# Editing an antibody Fv against a bacterial DUF3253 protein

The starting design was an antibody Fv, with a heavy chain (HC) and a light chain (LC), modelled against a bacterial DUF3253 domain-containing protein. Structures and binding changes alike were computed predictions, not measurements.

Target sequence: MTVAARETALALLASRSPDATVCPSEVARAIAPKEAWRDAMPLVHAAIDGLVEEGQVRLSWKGRPLAVRDGPYRIGRATPPS

Starting design: VH: QVQLQESGPGLVAPSQSLSITCTVSGFSLTNLGVNWVRQPPGKGLEWLGMIYLEGDTSYNSALKSRLSISKDNSKSQVFLKMNSLHTDDTARYYCARVGAGGFDYWGQGTTLTVSS VL: DIVLTQSPASLSASVGETVTITCRASGNINNYLAWYQQKQGKSPQLLVYYASILADGVPSRFSGSGSGTQYSLKINSLQPDDFGSYYCQHGYGSPLTFGGGTKLEIK

Folding the sequences together gives this model.
């Protein structure tokens, strides 16, 4: 479950331009049935926290970096654009 | 089940242009990106480029001036165009899907021979 | 552009042996390294990503390791099905590049 959320988040980011971000609900909708995607949100948040800890992603909200996940966020690449 | 399939002209004369189509199924081009890779006979893999979901592209630095990648999301197709072909462009051309940390699904490839 | 240098270019080994293939990057790629296996006449298959994570269905006798600029693929107890070519590839920024490949042949 957490593995699927982690891999989906990374695949979505890798498919977008280096500056782009992904909403955590996009990850949930990709891994869960249409009617139940909200039930996957706690798993998605946990997976993203792991990716932040590993240094693979960075969080932001309205263009501002977040040091701690506390409220709404978007998922971005940690690697600088080339 | 995820599938990618390349189709192209097979044989093309030097100085002409190449068009190869990658048709995908089992995923949406609105969700996951596709890359192009080629392999000359008996040689290694060479990344050619990709198209991002937003429509922007990224190309191999040495080939950038001759390459164009585009897509049609509604037809589940990605297109590779290469101009000013040389005999050195003879290779098997693959399309491959982006996964979490690499290219997780590949087509079977299509062979291009550039010969007069 | 980041250049990936694989060594050795070719290698002969017997079934049951352990082999190691290396991939050196010209700059730090922060573990964004994948390994692929390509059998004769077939498309490449993803073996390892993020330097050390095995792709789904890959036998545990394969392992990836390394960090920074130096990475390795280790194959324990070679099986007949393991012979073919191996490529590293980085996903750290653009352009993406492959290593030159390592051909693993049966002795």
């Amino acid at each position: 479950m957490t593995v699927a959320a982690r891999e989906t988040a990374l695949a979505l980011l890798a498919s977008r331009s280096p500056d782009a971000t992904v909403c955590p609900s996009e990850v949930a909708r990709a891994i869960a049935p249409k009617e139940a995607w909200r039930d996957a949100m706690p798993l998605v948040h946990a997976a993203i926290d792991g990716l932040v800890e590993e240094g693979q992603v960075r969080l932001s909200w309205k263009g501002r970096p977040l040091a701690v996940r506390d409220g709404p966020y978007r998922i971005g690449r940690a690697t600088p654009p080339s | 089940q995820v599938q990618l399939q390349e189709s192209g002209p097979g044989l093309v004369a030097p100085s002409q242009s190449l068009s190869i189509t990658c048709t995908v199924s089992g995923f949406s081009l609105t969700n996951l990106g596709v890359n192009w890779v080629r392999q000359p006979p008996g040689k290694g893999l060479e990344w050619l480029g990709m198209i991002y979901l937003e429509g922007d592209t990224s190309y191999n630095s040495a080939l950038k001036s001759r390459l164009s990648i585009s897509k049609d999301n509604s037809k589940s197709q990605v297109f590779l165009k290469m101009n000013s072909l040389h005999t050195d462009d003879t290779a098997r051309y693959y399309c491959a899907r982006v996964g979490a940390g690499g290219f997780d699904y590949w087509g079977q490839g299509t062979t291009l021979t550039v010969s007069s | 552009d980041i250049v990936l240098t694989q060594s050795p270019a070719s290698l002969s080994a017997s079934v049951g042996e352990t082999v190691t293939i290396t991939c050196r990057a010209s700059g730090n790629i922060n573990n964004y390294l994948a390994w692929y296996q390509q059998k004769q006449g077939k498309s490449p298959q993803l073996l390892v990503y993020y330097a050390s994570i095995l792709a789904d269905g890959v036998p545990s006798r394969f392992s990836g390791s390394g960090s920074g600029t130096q990475y390795s693929l280790k194959i324990n107890s070679l099986q007949p099905d393991d012979f073919g070519s191996y490529y590293c590839q980085h996903g750290y920024g653009s352009p993406l590049t492959f290593g030159g490949g390592t051909k693993l042949e049966i002795k």

Residues are numbered sequentially along each chain, not by an antibody scheme.

The HC lay along a target helix and the loop after it. On the helix, HC A100 rested against E7 and L10, HC L32 against A11 and HC V98 against A14, while the HC G33 backbone hydrogen-bonded to S15. HC Y52, L53 and E54 covered target S15 through P18. LC Y49 hydrogen-bonded to target E7, LC Y50 met target Q56, LC Y92 met target T79, and the LC S94 backbone hydrogen-bonded to target S82.

## 1. HC A100R

In predicted binding, the HC A100R mutant fell far short of the starting design, which remained the incumbent. The CDR-H3 alanine had sat against target E7 and L10, whereas the mutant could not be placed reliably. Arginine was probably too long for a spot so close to the helix, despite the acidic E7 nearby.

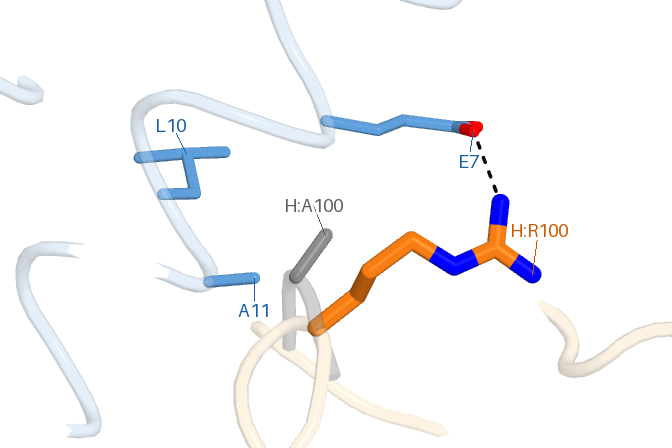
HC A100R, with the old side chain gray, the new one orange, and target E7, L10 and A11 blue. Throughout, dashed lines are the polar contacts of just the one model drawn; a bond that most other predictions lack is treated as absent in the text.

## 2. LC Y50L

On this prediction, LC Y50L made binding stronger, and it was carried forward. The CDR-L2 tyrosine had leaned on target Q56, while leucine only grazed target L10 and Q56. Elsewhere, the LC G91 backbone gained a hydrogen bond to target R77. The smaller side chain may have let the LC settle more favorably.

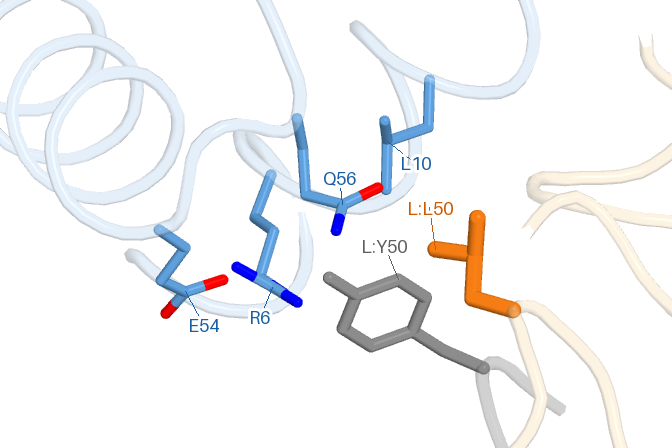
LC Y50L with target R6, L10, E54 and Q56.

## 3. LC Y92R

For modelled binding, LC Y92R was highly detrimental. In the incumbent, this CDR-L3 tyrosine lay against target P80. Arginine met target T79 instead, and the bond from LC G91 to target R77 disappeared. Aromatic rings stack well on proline, and an added positive charge may have been unwelcome near R77.

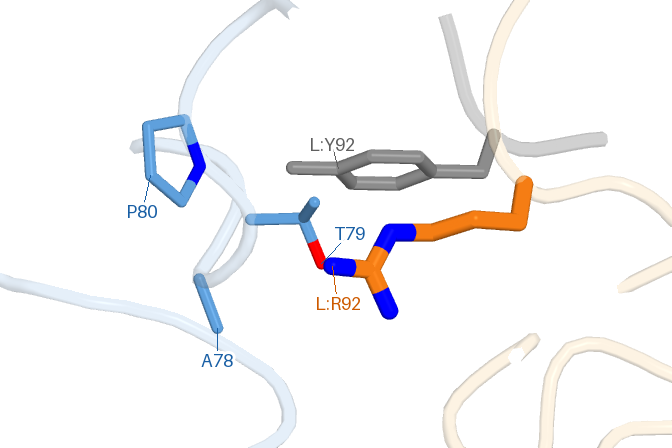
LC Y92R with target A78, T79 and P80.

## 4. LC Y32I

LC Y32I was computed to be strongly unfavorable for binding. The CDR-L1 tyrosine had hydrogen-bonded to the backbone of target Q56 and rested on target R77. No trustworthy arrangement emerged for the mutant, possibly because isoleucine's side chain cannot form a hydrogen bond.

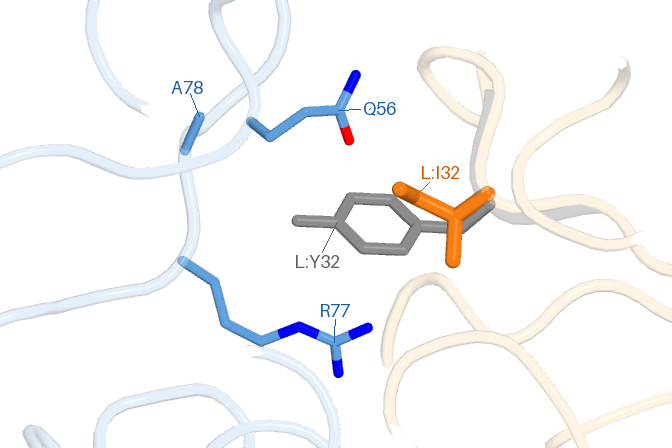
LC Y32I, laid onto the earlier design's pose, with target Q56, R77 and A78.

## 5. HC L53I and LC Y32N

Together, HC L53I and LC Y32N were predicted to benefit binding relative to the incumbent, and both were kept. In CDR-H2, isoleucine preserved leucine's backbone-to-backbone hydrogen bond with target S15 and its contact with S15 and R16. The LC asparagine hydrogen-bonded to target Q56 but gave up tyrosine's contact with target R77.

New hydrogen bonds joined HC D56 to target S17 and the LC N30 backbone to target Q56, while LC G91 lost its bond to R77. The polar network around Q56 may have helped, but neither edit was tested alone, so the credit belonged to the pair.

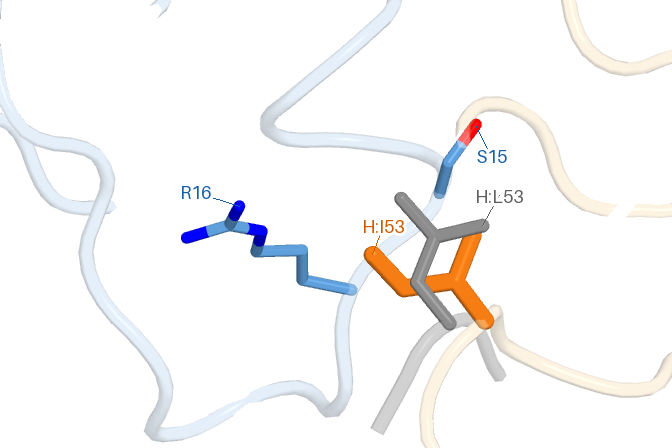
HC L53I with target S15 and R16.

## 6. HC E54H

When HC E54H was introduced, the predicted verdict for binding was severe impairment. The CDR-H2 glutamate had lain against target R16 and S17, hydrogen-bonding to both the side chain and backbone of S17. The mutant's position on the target was uncertain. Histidine probably could not replace a carboxylate that accepted those bonds beside a positively charged arginine.

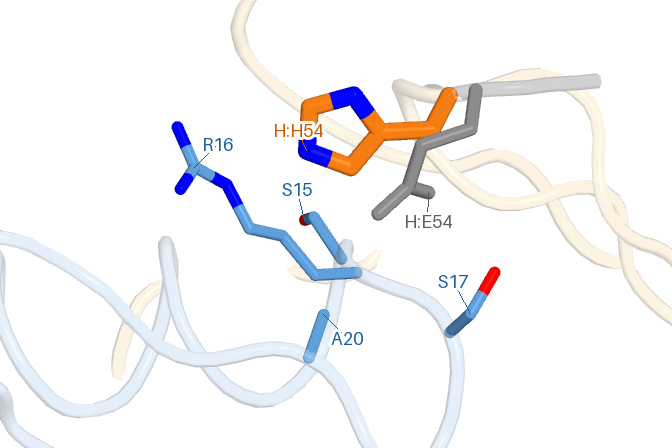
HC E54H, laid onto the earlier design's pose, with target S15, R16, S17 and A20.

## 7. LC I53N

The LC I53N mutant outperformed the incumbent in predicted binding and replaced it. At this CDR-L2 position, isoleucine and asparagine both merely brushed target R6, although LC L50 now sat firmly against target L10. A polar residue may suit the edge of the interface, but its own contacts did not explain the gain.

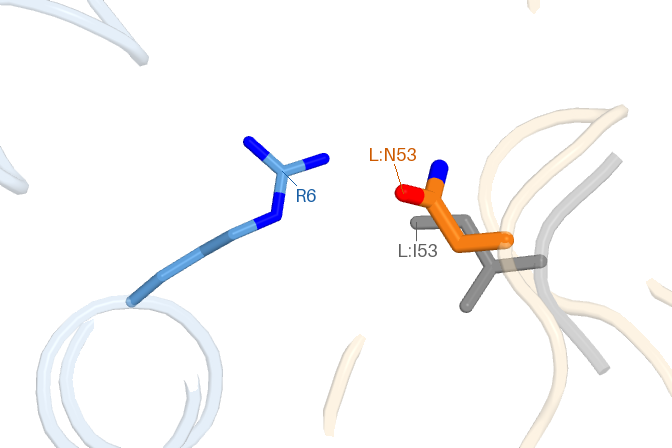
LC I53N with target R6.

## 8. LC N32F

By the prediction, LC N32F made binding weaker. Phenylalanine rested on target T79 in place of asparagine's hydrogen bond to target Q56, and the LC N30 backbone also lost its bond to Q56. Together with the earlier tyrosine and isoleucine, this suggested that hydrogen bonding mattered more here than hydrophobic bulk.

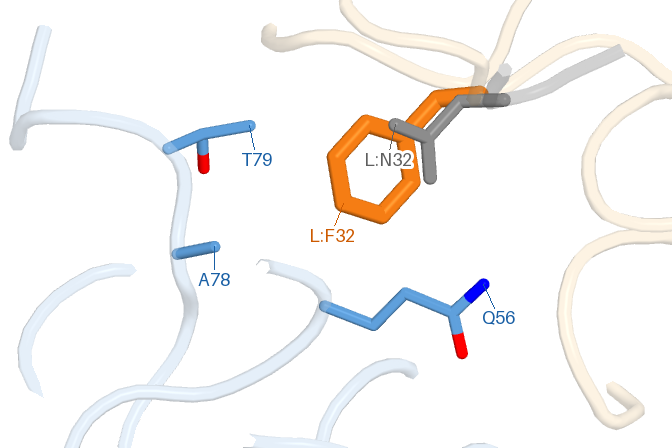
LC N32F with target Q56, A78 and T79.

## 9. HC N31T and LC P95S

For computed binding, HC N31T with LC P95S was roughly neutral, and neither was kept. In CDR-H1, threonine skimmed target L12 and S15 just as asparagine had. In CDR-L3, neither proline nor serine touched the target consistently. The hydrogen bond from LC N32 to target Q56 and the contact of LC Y92 with target T79 were lost at no evident cost, a caution against reading too much into any single contact.

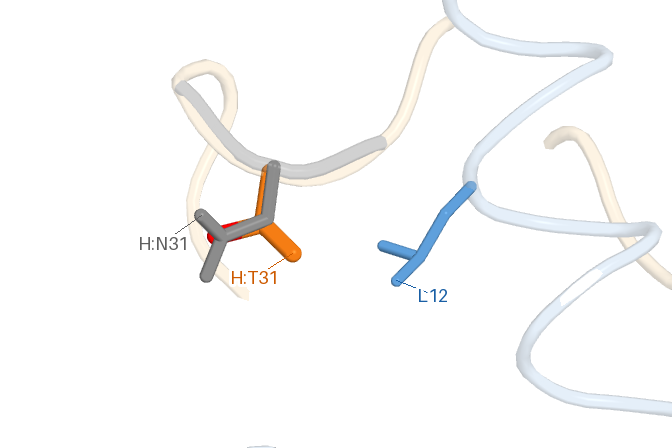
HC N31T with target L12.

## 10. HC N31T

Alone, HC N31T had no appreciable effect on predicted binding, so the incumbent stood. Contact with target L12 and S15 stayed faint, which probably left little to choose between two small polar residues. The LC contacts survived this time, suggesting that their earlier loss had involved LC P95S.

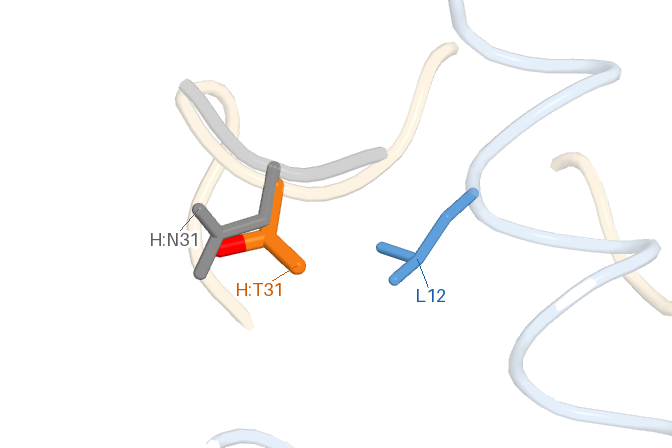
HC N31T as a single edit, with target L12.

## 11. HC Y52L

Relative to the incumbent, HC Y52L was expected to be very detrimental to binding. The CDR-H2 tyrosine had spread across target S15, R16, S17 and P18, where the helix gives way to the loop. Leucine yielded no dependable complex, suggesting that hydrophobicity alone could not stand in for the broad, flat ring.

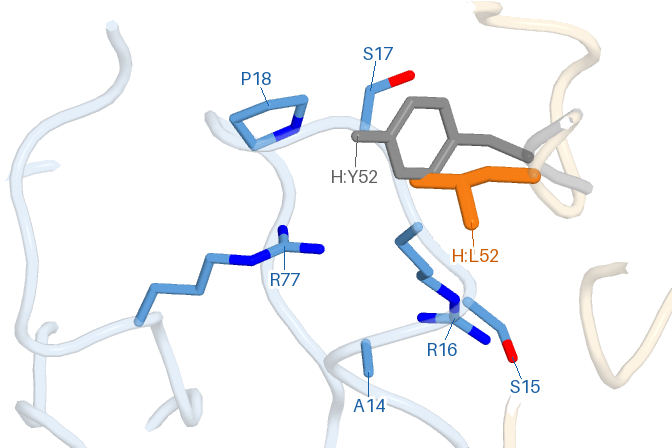
HC Y52L, laid onto the earlier design's pose, with target A14 through P18 and R77.

## 12. LC Y49N

With LC Y49N introduced, the forecast for binding was essentially no change, and the edit was not kept. The framework tyrosine had pressed against target E7 and hydrogen-bonded to it, while the shorter asparagine hardly reached it. The interaction appeared dispensable, perhaps because water can satisfy a glutamate about as well.

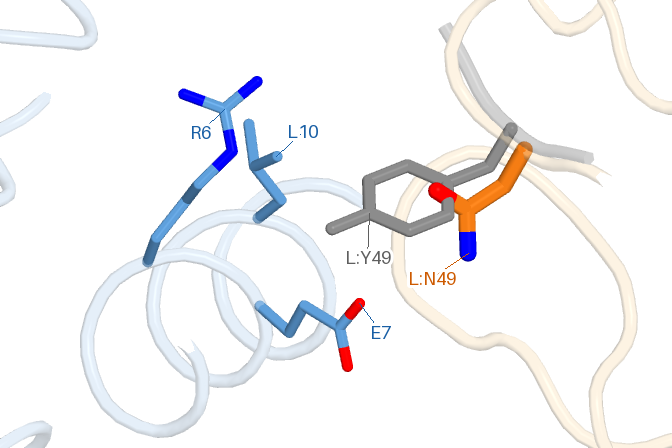
LC Y49N with target R6, E7 and L10.

## 13. HC V98F

The HC V98F mutant's modelled binding trailed the incumbent's by a wide margin. The CDR-H3 valine had fitted against target A14 and S15, but phenylalanine kept only A14. The larger ring probably fitted poorly against the end of the helix.

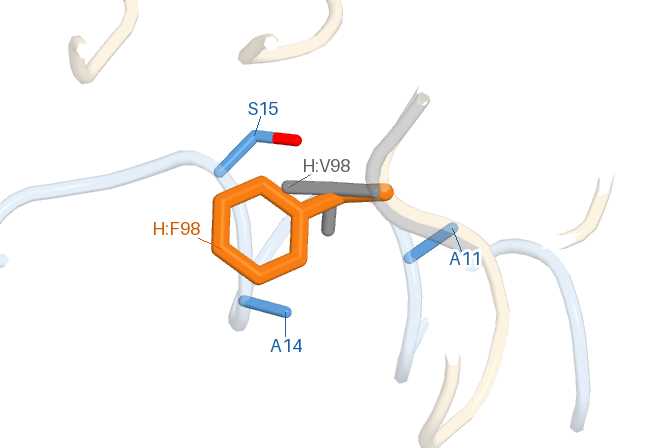
HC V98F with target A11, A14 and S15.

## 14. HC Y52G

On this prediction, HC Y52G made binding much weaker. Where tyrosine had covered target S15 through P18, glycine left only a glancing touch on S15, and the Fv shifted. HC I53 came away from target S15, while HC E54 lost its contact with target R16 and its bond to the S17 backbone. The ring thus seemed to hold its neighbors in position too.

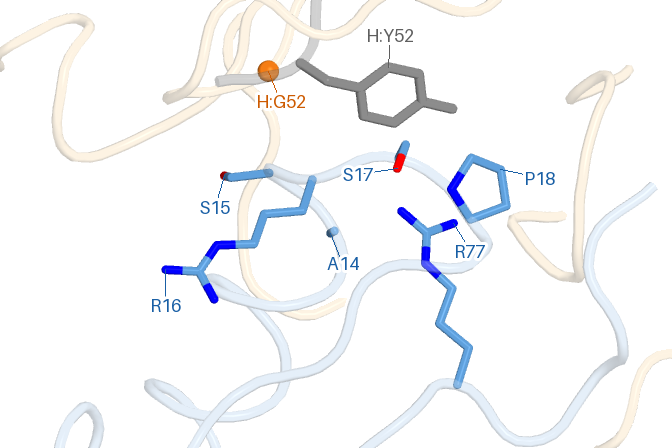
HC Y52G with target A14 through P18 and R77.

## 15. HC G99E

For predicted binding, HC G99E was severely detrimental. The CDR-H3 glycine had lightly touched target L10, A11 and A14, and with glutamate no convincing placement was found. Light contact need not mean spare room: a charged side chain was probably hard to accommodate against this nonpolar face.

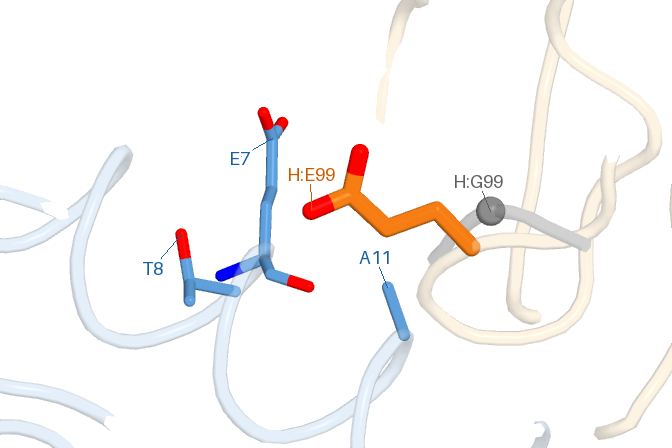
HC G99E, laid onto the earlier design's pose, with target E7, T8 and A11.

## 16. HC Y52Q

HC Y52Q was predicted to be highly unfavorable for binding. Tyrosine's cover of target S15 through P18 gave way to a complex too uncertain to interpret. Polar glutamine, nonpolar leucine and tiny glycine had all fared badly, pointing to a need for tyrosine's size and aromatic shape.

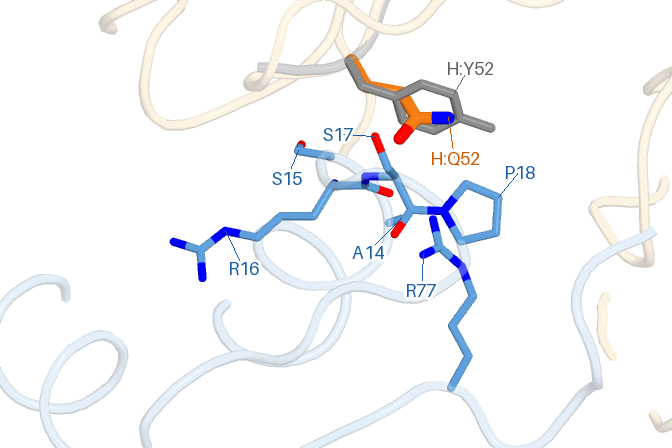
HC Y52Q, laid onto the earlier design's pose, with target A14 through P18 and R77.

## The resulting design and what the target favors

The best design carried HC L53I with LC Y32N, Y50L and I53N. Its predicted binding was far better than the starting design's, and its interface was modelled with confidence.

Final design: VH: QVQLQESGPGLVAPSQSLSITCTVSGFSLTNLGVNWVRQPPGKGLEWLGMIYIEGDTSYNSALKSRLSISKDNSKSQVFLKMNSLHTDDTARYYCARVGAGGFDYWGQGTTLTVSS VL: DIVLTQSPASLSASVGETVTITCRASGNINNNLAWYQQKQGKSPQLLVYLASNLADGVPSRFSGSGSGTQYSLKINSLQPDDFGSYYCQHGYGSPLTFGGGTKLEIK

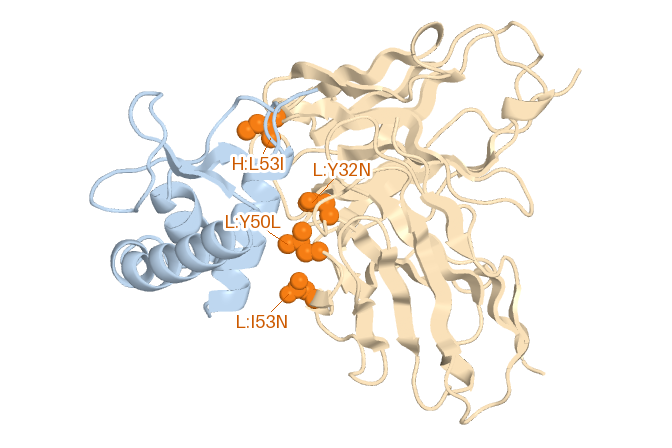
The whole final complex, with the target pale blue, the binder pale orange and side chains that differ from the start as orange spheres.

The predictions favor a binder that grips target S15 through P18 with CDR-H2. That means tyrosine at HC 52, glutamate at HC 54 to hydrogen-bond with S17, and an aliphatic residue at HC 53 whose backbone pairs with S15. Against the target helix, they favor small, uncharged residues, as in HC V98, G99 and A100.

On the LC, they favor a hydrogen-bonding residue such as asparagine at 32 facing target Q56, leucine at 50 against target L10 and Q56, asparagine at 53, and tyrosine at 92 near target T79 and P80. HC 31, LC 49 and LC 95 appeared tolerant of the edits tried.

The predictions argue against bulk or charge at HC 98 to 100, removing the ring at HC 52, histidine at HC 54, purely hydrophobic side chains at LC 32, and arginine at LC 92.